The target is a PemK/MazF family toxin from a type II toxin-antitoxin system in Roseobacteraceae: MSDNARPPRIEPRIKSAPRPRQVYWCDFPRDAHLPEFWKTRPVLILSPKVRLYGVATVVPLSTKPQPDNHLAHDFASPLPNGGRSWAICSHVTTVAVSRLTLVDGKAPRISDEDFQEVLRLVRGTIPTPRS

The starting design is an 88-residue helical minibinder: QKHPSSEEEKERLLEKFGLDDDEYLFAYIMYLQQLAERALQGQGQAQVDAEVDAEDFEEYLRQIAASGKFNWKDFEEFIRRYAEHHHQ

The two are predicted to dock like this:
């Protein structure tokens, strides 16, 4: 049988459009194949002018140290449990805003310094014709 | 048919469109937004590989430069508030 069913359009679960430097929980697809991101994970919003019924460009955050990933940025976690977070800048992606939910009823913001470092690392991922 | 290095190609694009590194990054982020939004509408889906993606991005830059649609003032405000050159 065909499994090409069109995915549903889901209502946003946040009331305001996300803004750059904010962190949200993101529900990645349950049918993901490794090494795709899966389960609910925090993401950092990169894009401005996101529409509530649109998409956002994001970087996923991990709680696992990334010692061999030069495209990961280590910073103080914005999550309720504290600790450290790693922005996996090699995995810049777009997600529907409907996948986003608030962190403990808020959208915490990372520091300007940490956001600048994430932007620098993302710059290094932009494709060029050579490779 | 010469193929410049990736650094040379990036510098060509920056010079051609009068962009600095931050503007280039902002344009790329907005380009990804546009691709995802077109896919949501089910119109004009791109069939791309890495080489085609880079050419598609250059076309995006050309279109926004010609149209004036892209609001560079919003870009400056974004960069000022969040980008490295605001850092002391």
């Amino acid at each position: 049988m065909s499994d090409n069913a069109r995915p549903p359009r889901i209502e946003p679960r946040i009331k305001s459009a996300p803004r750059p430097r904010q962190v949200y929980w993101c529900d990645f697809p349950r049918d993901a194949h490794l090494p795709e991101f899966w389960k609910t994970r925090p993401v950092l919003i990169l894009s401005p002018k996101v529409r509530l019924y649109g998409v956002a460009t994001v970087v996923p955050l991990s709680t696992k140290p990334q010692p061999d990933n030069h495209l990961a940025h280590d910073f103080a976690s914005p999550l309720p449990n504290g600790g450290r977070s790693w922005a996996i800048c090699s995995h810049v992606t777009t997600v529907a805003v409907s996948r986003l939910t608030l962190v403990d009823g808020k959208a915490p913001r990372i520091s300007d310094e940490d956001f600048q470092e994430v932007l620098r690392l993302v710059r290094g991922t932009i494709p060029t014709p050579r490779s | 048919q010469k193929h410049p290095s990736s650094e040379e190609e990036k510098e060509r694009l920056l010079e051609k469109f009068g962009l600095d590194d931050d503007e280039y990054l902002f344009a790329y982020i907005m380009y990804l937004q546009q691709l995802a939004e077109r896919a949501l509408q089910g119109q004009g889906q791109a069939q791309v590989d890495a080489e085609v993606d880079a050419e598609d991005f250059e076309e995006y830059l050309r279109q926004i430069a010609a149209s004036g649609k892209f609001n560079w003032k919003d870009f400056e405000e974004f960069i000022r508030r969040y980008a490295e050159h605001h850092h002391q």

The site on the target includes a helical face running from Asp112 to Thr125, the tail from Ile126 to Arg130, the stretch from Leu46 to Thr57, and nearby residues around Pro20 and Thr94. It mixes hydrophobic side chains with several arginines.

All structures and binding outcomes here come from prediction, and none has been measured. Each step mutates the parent, meaning the best binder so far, and is compared with it. The first parent is the starting design, which cannot be placed reliably on the target.

## Step 1: Leu25 and Gln33

With asparagine in place of Leu25 and alanine in place of Gln33, the binder is predicted to be looser than the parent. These helix 2 mutations remove a hydrophobic side chain and a hydrogen-bonding one. Neither design docks convincingly, so contacts cannot explain the difference.

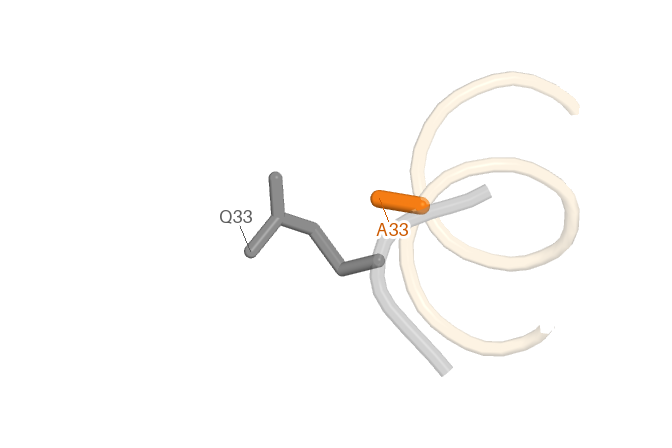
Alanine in place of Gln33, with the old binder overlaid on the new pose and no target residue near enough to draw; close-ups show old side chains gray, new ones orange and target residues blue. Only one of the repeated predictions is pictured each time, with dashes for its possible hydrogen bonds; the text counts only contacts that most of the models share.

## Step 2: Phe26 and Leu40

The variant with glutamate in place of Phe26 and methionine in place of Leu40 performs worse than the parent in the prediction. Helix 2 trades an aromatic ring for a charge and a branched side chain for a flexible one. With the docking unresolved, neither can be singled out.

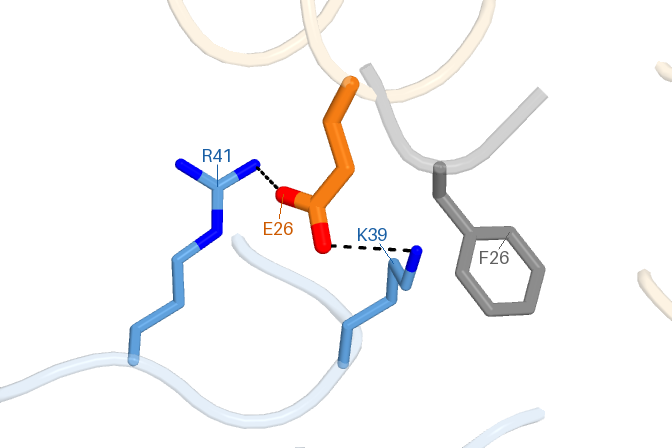
Glutamate in place of Phe26 near target Lys39 and Arg41, with the old binder overlaid on the new pose.

## Step 3: Leu32 and Ala83

Given asparagine in place of Leu32 and leucine in place of Ala83, the binder is expected to engage the target less strongly than the parent. Helix 2 becomes more polar and helix 5 greasier, but there are no dependable contacts to interpret.

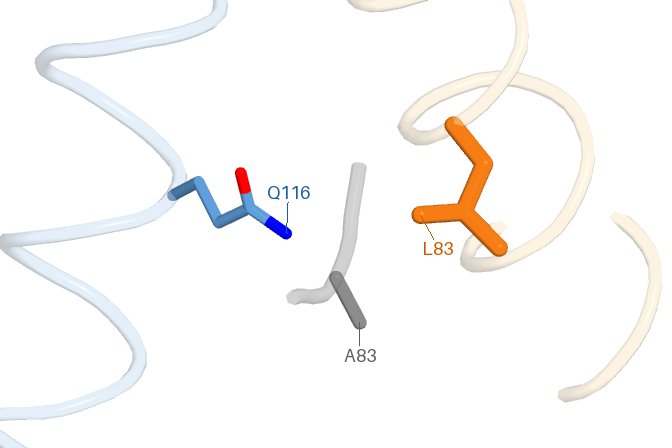
Leucine in place of Ala83 near target Gln116, with the old binder overlaid on the new pose.

## Step 4: Ala36

Valine in place of Ala36 lowers the predicted affinity. Valine is bulkier and less comfortable in a helix than alanine, and either might matter in helix 2, though the placement is too uncertain to tell.

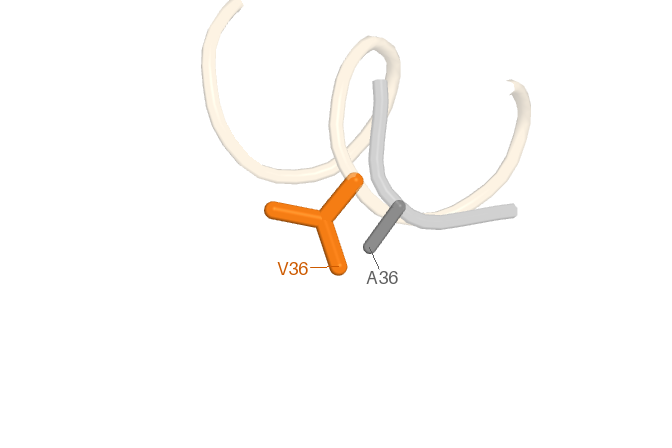
Valine in place of Ala36, with the old binder overlaid on the new pose and no target residue near enough to draw.

## Step 5: Glu9 and Ile79

With arginine in place of Glu9 and valine in place of Ile79, the modelled interaction is essentially unaffected. A charge reversal in helix 1 and a smaller side chain in helix 5 leave the binder without a settled position, and the parent stays.

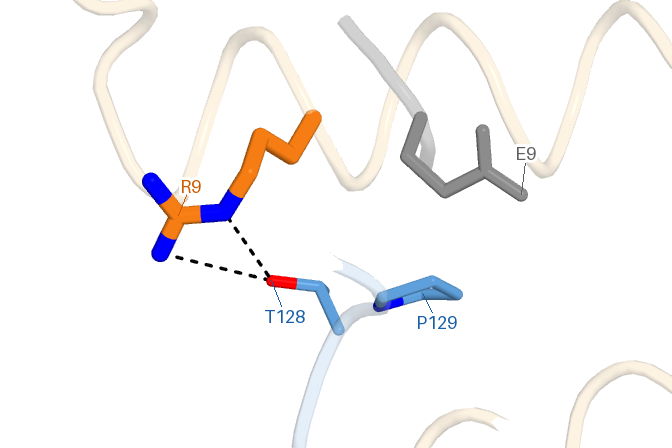
Arginine in place of Glu9 near target Thr128 and Pro129.

## Step 6: Leu32 and Leu40

For phenylalanine in place of both Leu32 and Leu40, the computed verdict is unfavorable. Extra aromatic bulk on helix 2 produces no clear binding mode, and the two mutations cannot be judged separately.

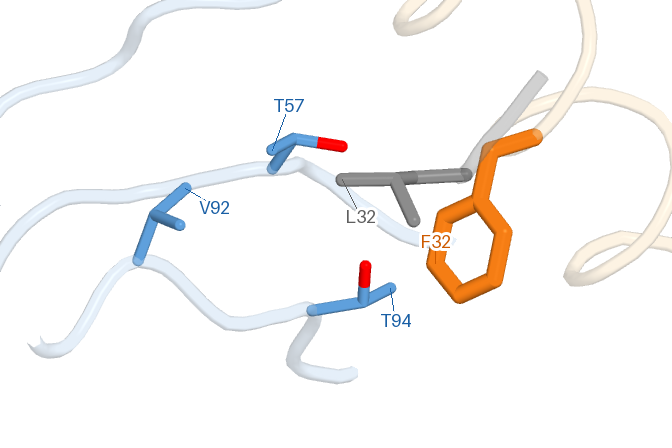
Phenylalanine in place of Leu32 near target Thr57, Val92 and Thr94.

## Step 7: Leu40

Serine in place of Leu40 gives a binder predicted to be about as tight as the parent, and it is not kept. Neither design has a defined interface, so this says little about what the position needs once docked.

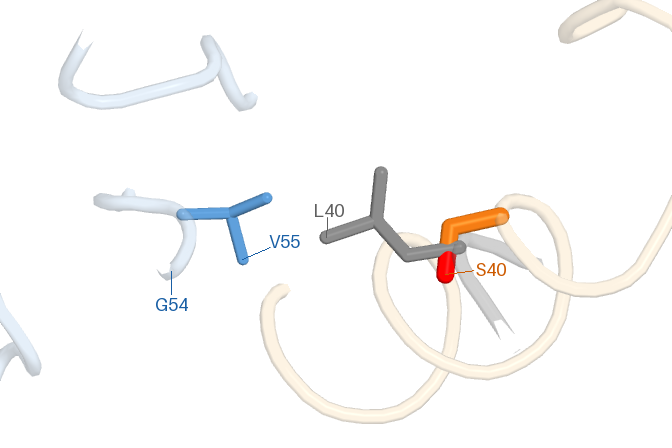
Serine in place of Leu40 near target Gly54 and Val55.

## Step 8: Asp74

The variant with glutamine in place of Asp74 fares worse than the parent in the model. Losing a negative charge from helix 5 could matter against a site rich in basic residues, but without a trustworthy pose that is conjecture.

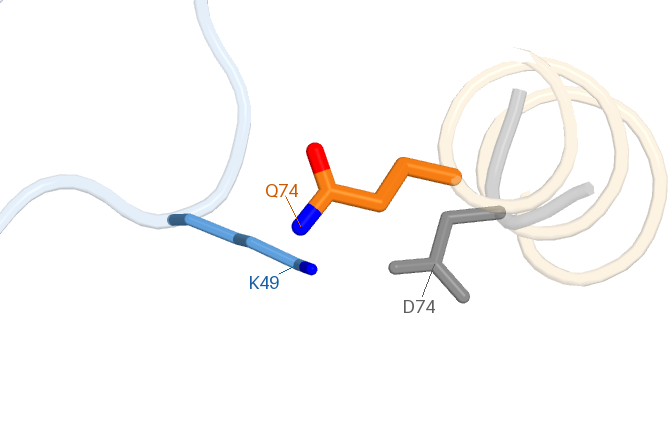
Glutamine in place of Asp74 near target Lys49, with the old binder overlaid on the new pose.

## Step 9: Gln45 and Ala83

With proline in place of Gln45 and valine in place of Ala83, the binder is predicted to engage the target more strongly, and it becomes the parent. There is now a credible pose. Val83 in helix 5 grazes target Gln116, while Pro45 in helix 3 has no consistent partner on the target.

So little contact hardly explains the gain. Proline restricts the backbone and might help set the binder's shape, but the credit belongs to the pair.

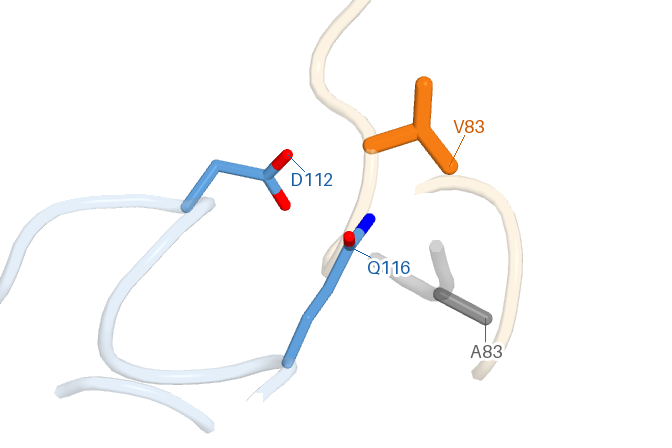
Valine in place of Ala83 near target Asp112 and Gln116, with the old binder overlaid on the new pose.

## Step 10: Leu25 and Ala36

Isoleucine in place of Leu25, together with glycine in place of Ala36, leaves predicted affinity much higher, and both are carried forward. Leu25 lies against target Leu119, Val122 and Arg123, and isoleucine keeps Leu119 and Arg123. Ala36 rests on target Val55 and Thr94, which glycine only brushes.

The new contacts appear in helix 1. Binder Glu7 forms a salt bridge with target Arg123, and binder Lys10 hydrogen-bonds to that arginine's backbone and leans on target Ile126. Binder Glu9 loses target Pro129. Helix 2 may be seating differently and bringing helix 1 into reach, though neither mutation is tested alone.

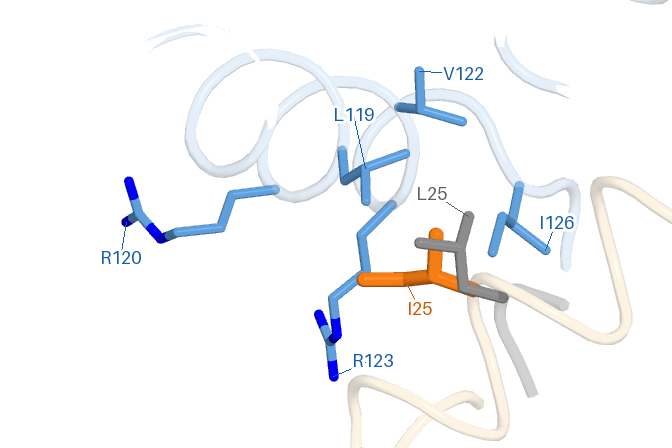
Isoleucine in place of Leu25 near target Leu119, Val122 and Arg123.

## Step 11: Ile29 and Glu84

With tyrosine in place of Ile29 and arginine in place of Glu84, the predicted interaction suffers badly. In the parent, Ile29 nestles against target Leu46, Ser47 and Thr57, while Glu84 in helix 5 only skims target Asp112. The variant no longer docks reliably. Crowding by the larger tyrosine is plausible, but the arginine may contribute.

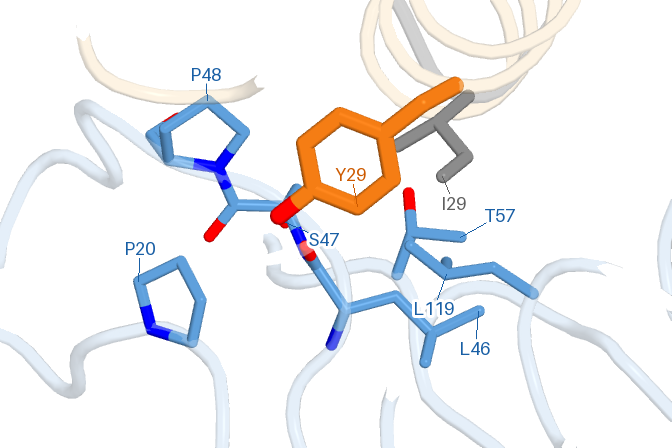
Tyrosine in place of Ile29 near target Leu46, Ser47 and Thr57, overlaid on the parent's pose.

## Step 12: Tyr24

For asparagine in place of Tyr24, the computed verdict is strongly unfavorable. The tyrosine reaches from helix 2 to target Arg123 and Ile126, and without it the pose becomes uncertain. A broad ring can cover both an arginine's long side chain and a hydrophobic neighbor, which short, polar asparagine presumably cannot.

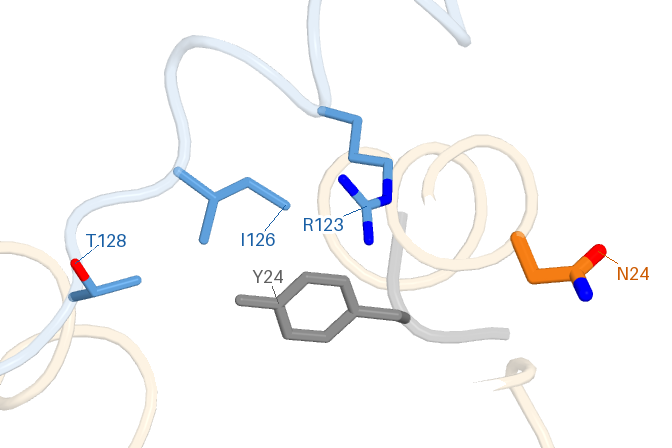
Asparagine in place of Tyr24 near target Arg123, Ile126 and Thr128, overlaid on the parent's pose.

## Step 13: Glu37

Tyrosine in place of Glu37 yields a binder predicted to be far looser than the parent. This helix 2 glutamate forms a salt bridge with target Arg51, hydrogen-bonds to the backbone of target Val55 and sits against that valine. The variant has no dependable placement, probably because a bulky neutral ring cannot reproduce the carboxylate's charge pairing and geometry.

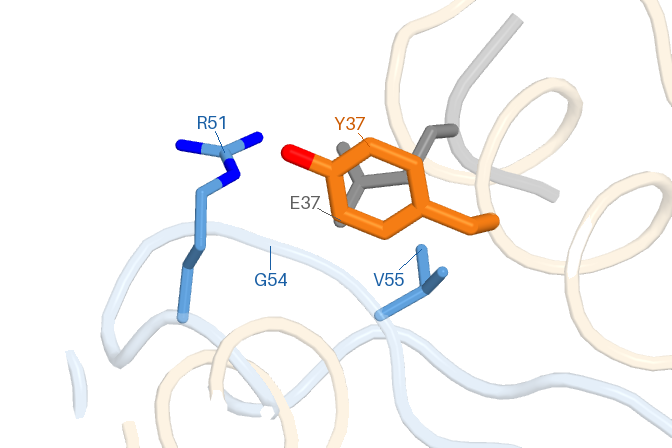
Tyrosine in place of Glu37 near target Arg51, Gly54 and Val55, overlaid on the parent's pose.

## Step 14: Lys10 and Glu51

The variant with phenylalanine in place of Lys10 and leucine in place of Glu51 is predicted to perform worse than the parent. Phenylalanine lies against target Arg123 but gives up the lysine's backbone hydrogen bond there and its contacts with target Ile126 and Thr128. In the binder's loop, leucine loses Glu51's faint contact with target Pro129. Binder Val52 picks up target Pro127, while binder Tyr24 loses Arg123.

Lysine's hydrogen bond and reach may outweigh the cost of having its positive charge beside an arginine, although the second mutation clouds that reading.

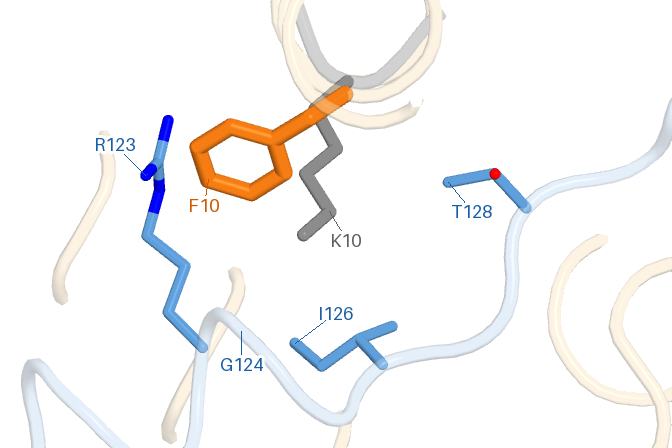
Phenylalanine in place of Lys10 near target Arg123, Ile126 and Thr128.

## Step 15: Glu37 and Glu51

With tyrosine in place of both Glu37 and Glu51, the binder is expected to engage the target far less strongly. Glu37's links to target Arg51 and Val55 and Glu51's light touch on target Pro129 give way to an unresolved pose. Tyr37 alone causes a large drop in step 13, so all we learn about Tyr51 is that it offers no rescue.

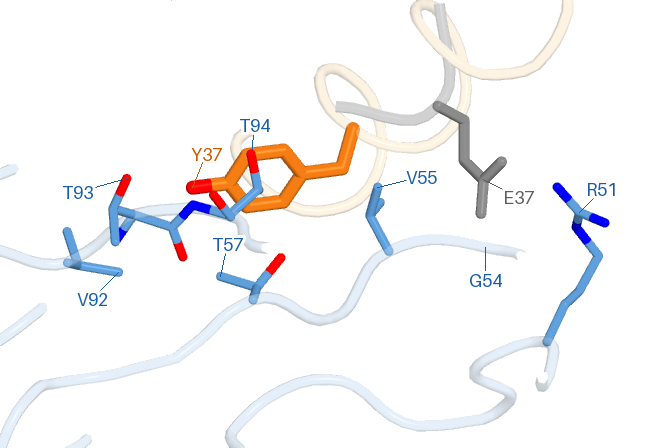
Tyrosine in place of Glu37 near target Arg51, Val55 and Thr57, overlaid on the parent's pose.

## Step 16: Glu58

Valine in place of Glu58 raises the predicted affinity, making this variant the parent. From helix 4, glutamate only just reaches target Pro129, whereas valine settles against it. Binder Glu55 also gains contact with Pro129, and binder Tyr28 with target Val122. A compact hydrophobic side chain probably suits the proline ring better than a carboxylate does.

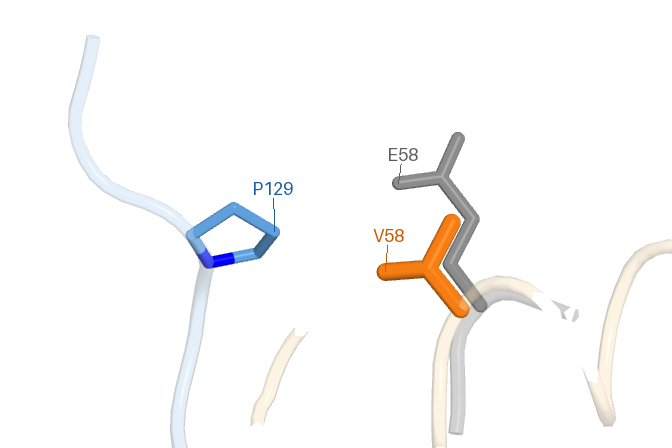
Valine in place of Glu58 beside target Pro129.

## Step 17: Glu9 and Tyr28

With arginine in place of Glu9 and tryptophan in place of Tyr28, the modelled interaction suffers severely. In the parent, Glu9 rests on target Thr128, and Tyr28 in helix 2 fits against target Val122, Ile126 and Pro127. The variant cannot be placed with confidence.

Tryptophan may be too large here, or arginine unwelcome near a basic surface. Step 5 does not clear the arginine, since that parent has no defined interface to lose.

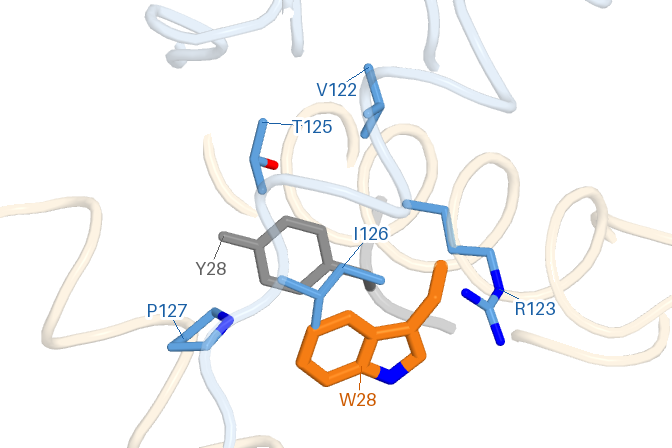
Tryptophan in place of Tyr28 near target Val122, Ile126 and Pro127, overlaid on the parent's pose.

## Step 18: Tyr28 and Ala46

For tryptophan in place of Tyr28 and glutamate in place of Ala46, the predicted verdict is strongly unfavorable. The docking again becomes unreliable. Ala46 in helix 3 makes no regular contact with the target, so suspicion falls on disturbing Tyr28's fit against target Val122, Ile126 and Pro127. Tryptophan is common to this step and the previous one, but is never tested alone.

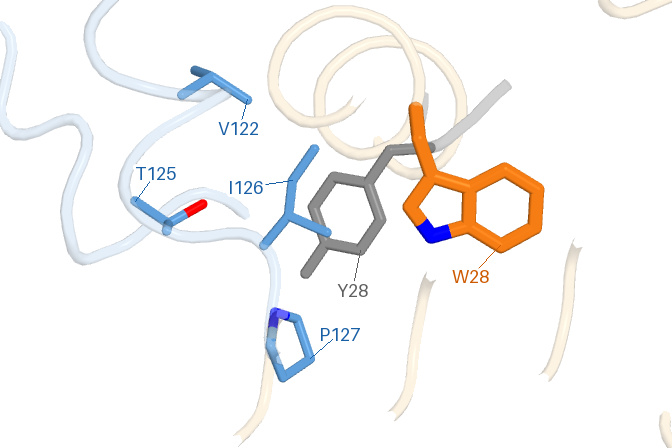
Tryptophan in place of Tyr28 near target Val122, Thr125, Ile126 and Pro127, overlaid on the parent's pose.

## Step 19: Ser6

Aspartate in place of Ser6 gives a binder predicted to be much looser than the parent. This helix 1 serine only grazes target Ile126 and Thr128, yet the variant loses its defined pose. A charge beside the isoleucine may be costly, but such light contacts do not explain the size of the drop.

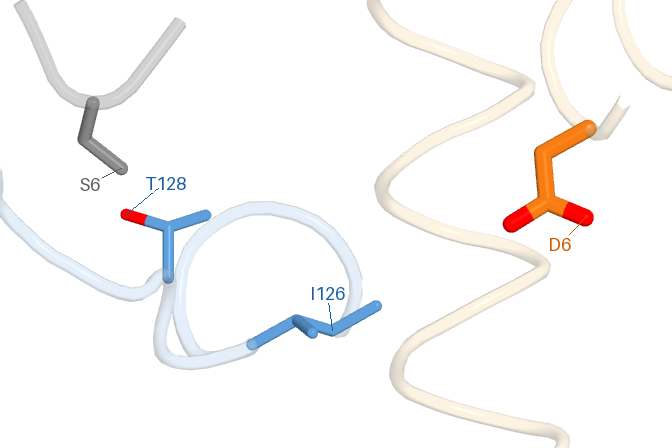
Aspartate in place of Ser6 near target Ile126 and Thr128, overlaid on the parent's pose.

## The resulting binder

The best design overall comes from step 16 and carries Ile25, Gly36, Pro45, Val58 and Val83. It has a confidently modelled interface and is predicted to bind far better than the start: QKHPSSEEEKERLLEKFGLDDDEYIFAYIMYLQQLGERALQGQGPAQVDAEVDAEDFVEYLRQIAASGKFNWKDFEEFIRRYVEHHHQ

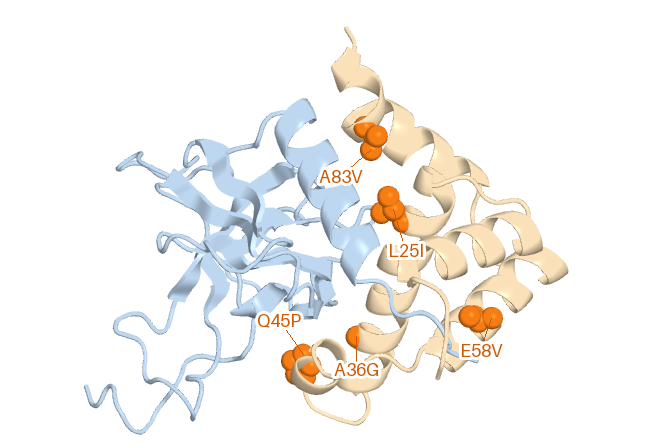
The whole final complex, with the target pale blue, the binder pale orange and side chains that differ from the start as orange spheres.

## What this target wants

The predictions favor a binder that lays helix 2 across the site. Binder Tyr24, Ile25 and Tyr28 cover the target's Leu119, Val122, Arg123, Ile126 and Pro127 with aromatic and branched side chains. Binder Phe26, Ile29, Met30 and Leu32 extend the hydrophobic face toward target Leu46, Pro48 and Val92. Binder Gln33 hydrogen-bonds to target Ser47 and Thr57, and the favored design has glycine at position 36, though it arrives paired with Ile25.

Acidic side chains belong opposite the arginines, with binder Glu37 at target Arg51 and binder Glu7, Glu11 and Asp21 around target Arg123, whose backbone accepts a hydrogen bond from binder Lys10. On the flanks the models favor hydrophobic cover: binder Val58 on target Pro129, and binder Phe78, Tyr82 and Val83 around target Phe115. Many of these roles are read from the modelled structure alone.

The single mutations argue most clearly for keeping Tyr24 and Glu37, using valine at 58 and avoiding aspartate at 6. The paired ones suggest, less firmly, avoiding larger rings at binder positions 28 and 29 and phenylalanine at 10.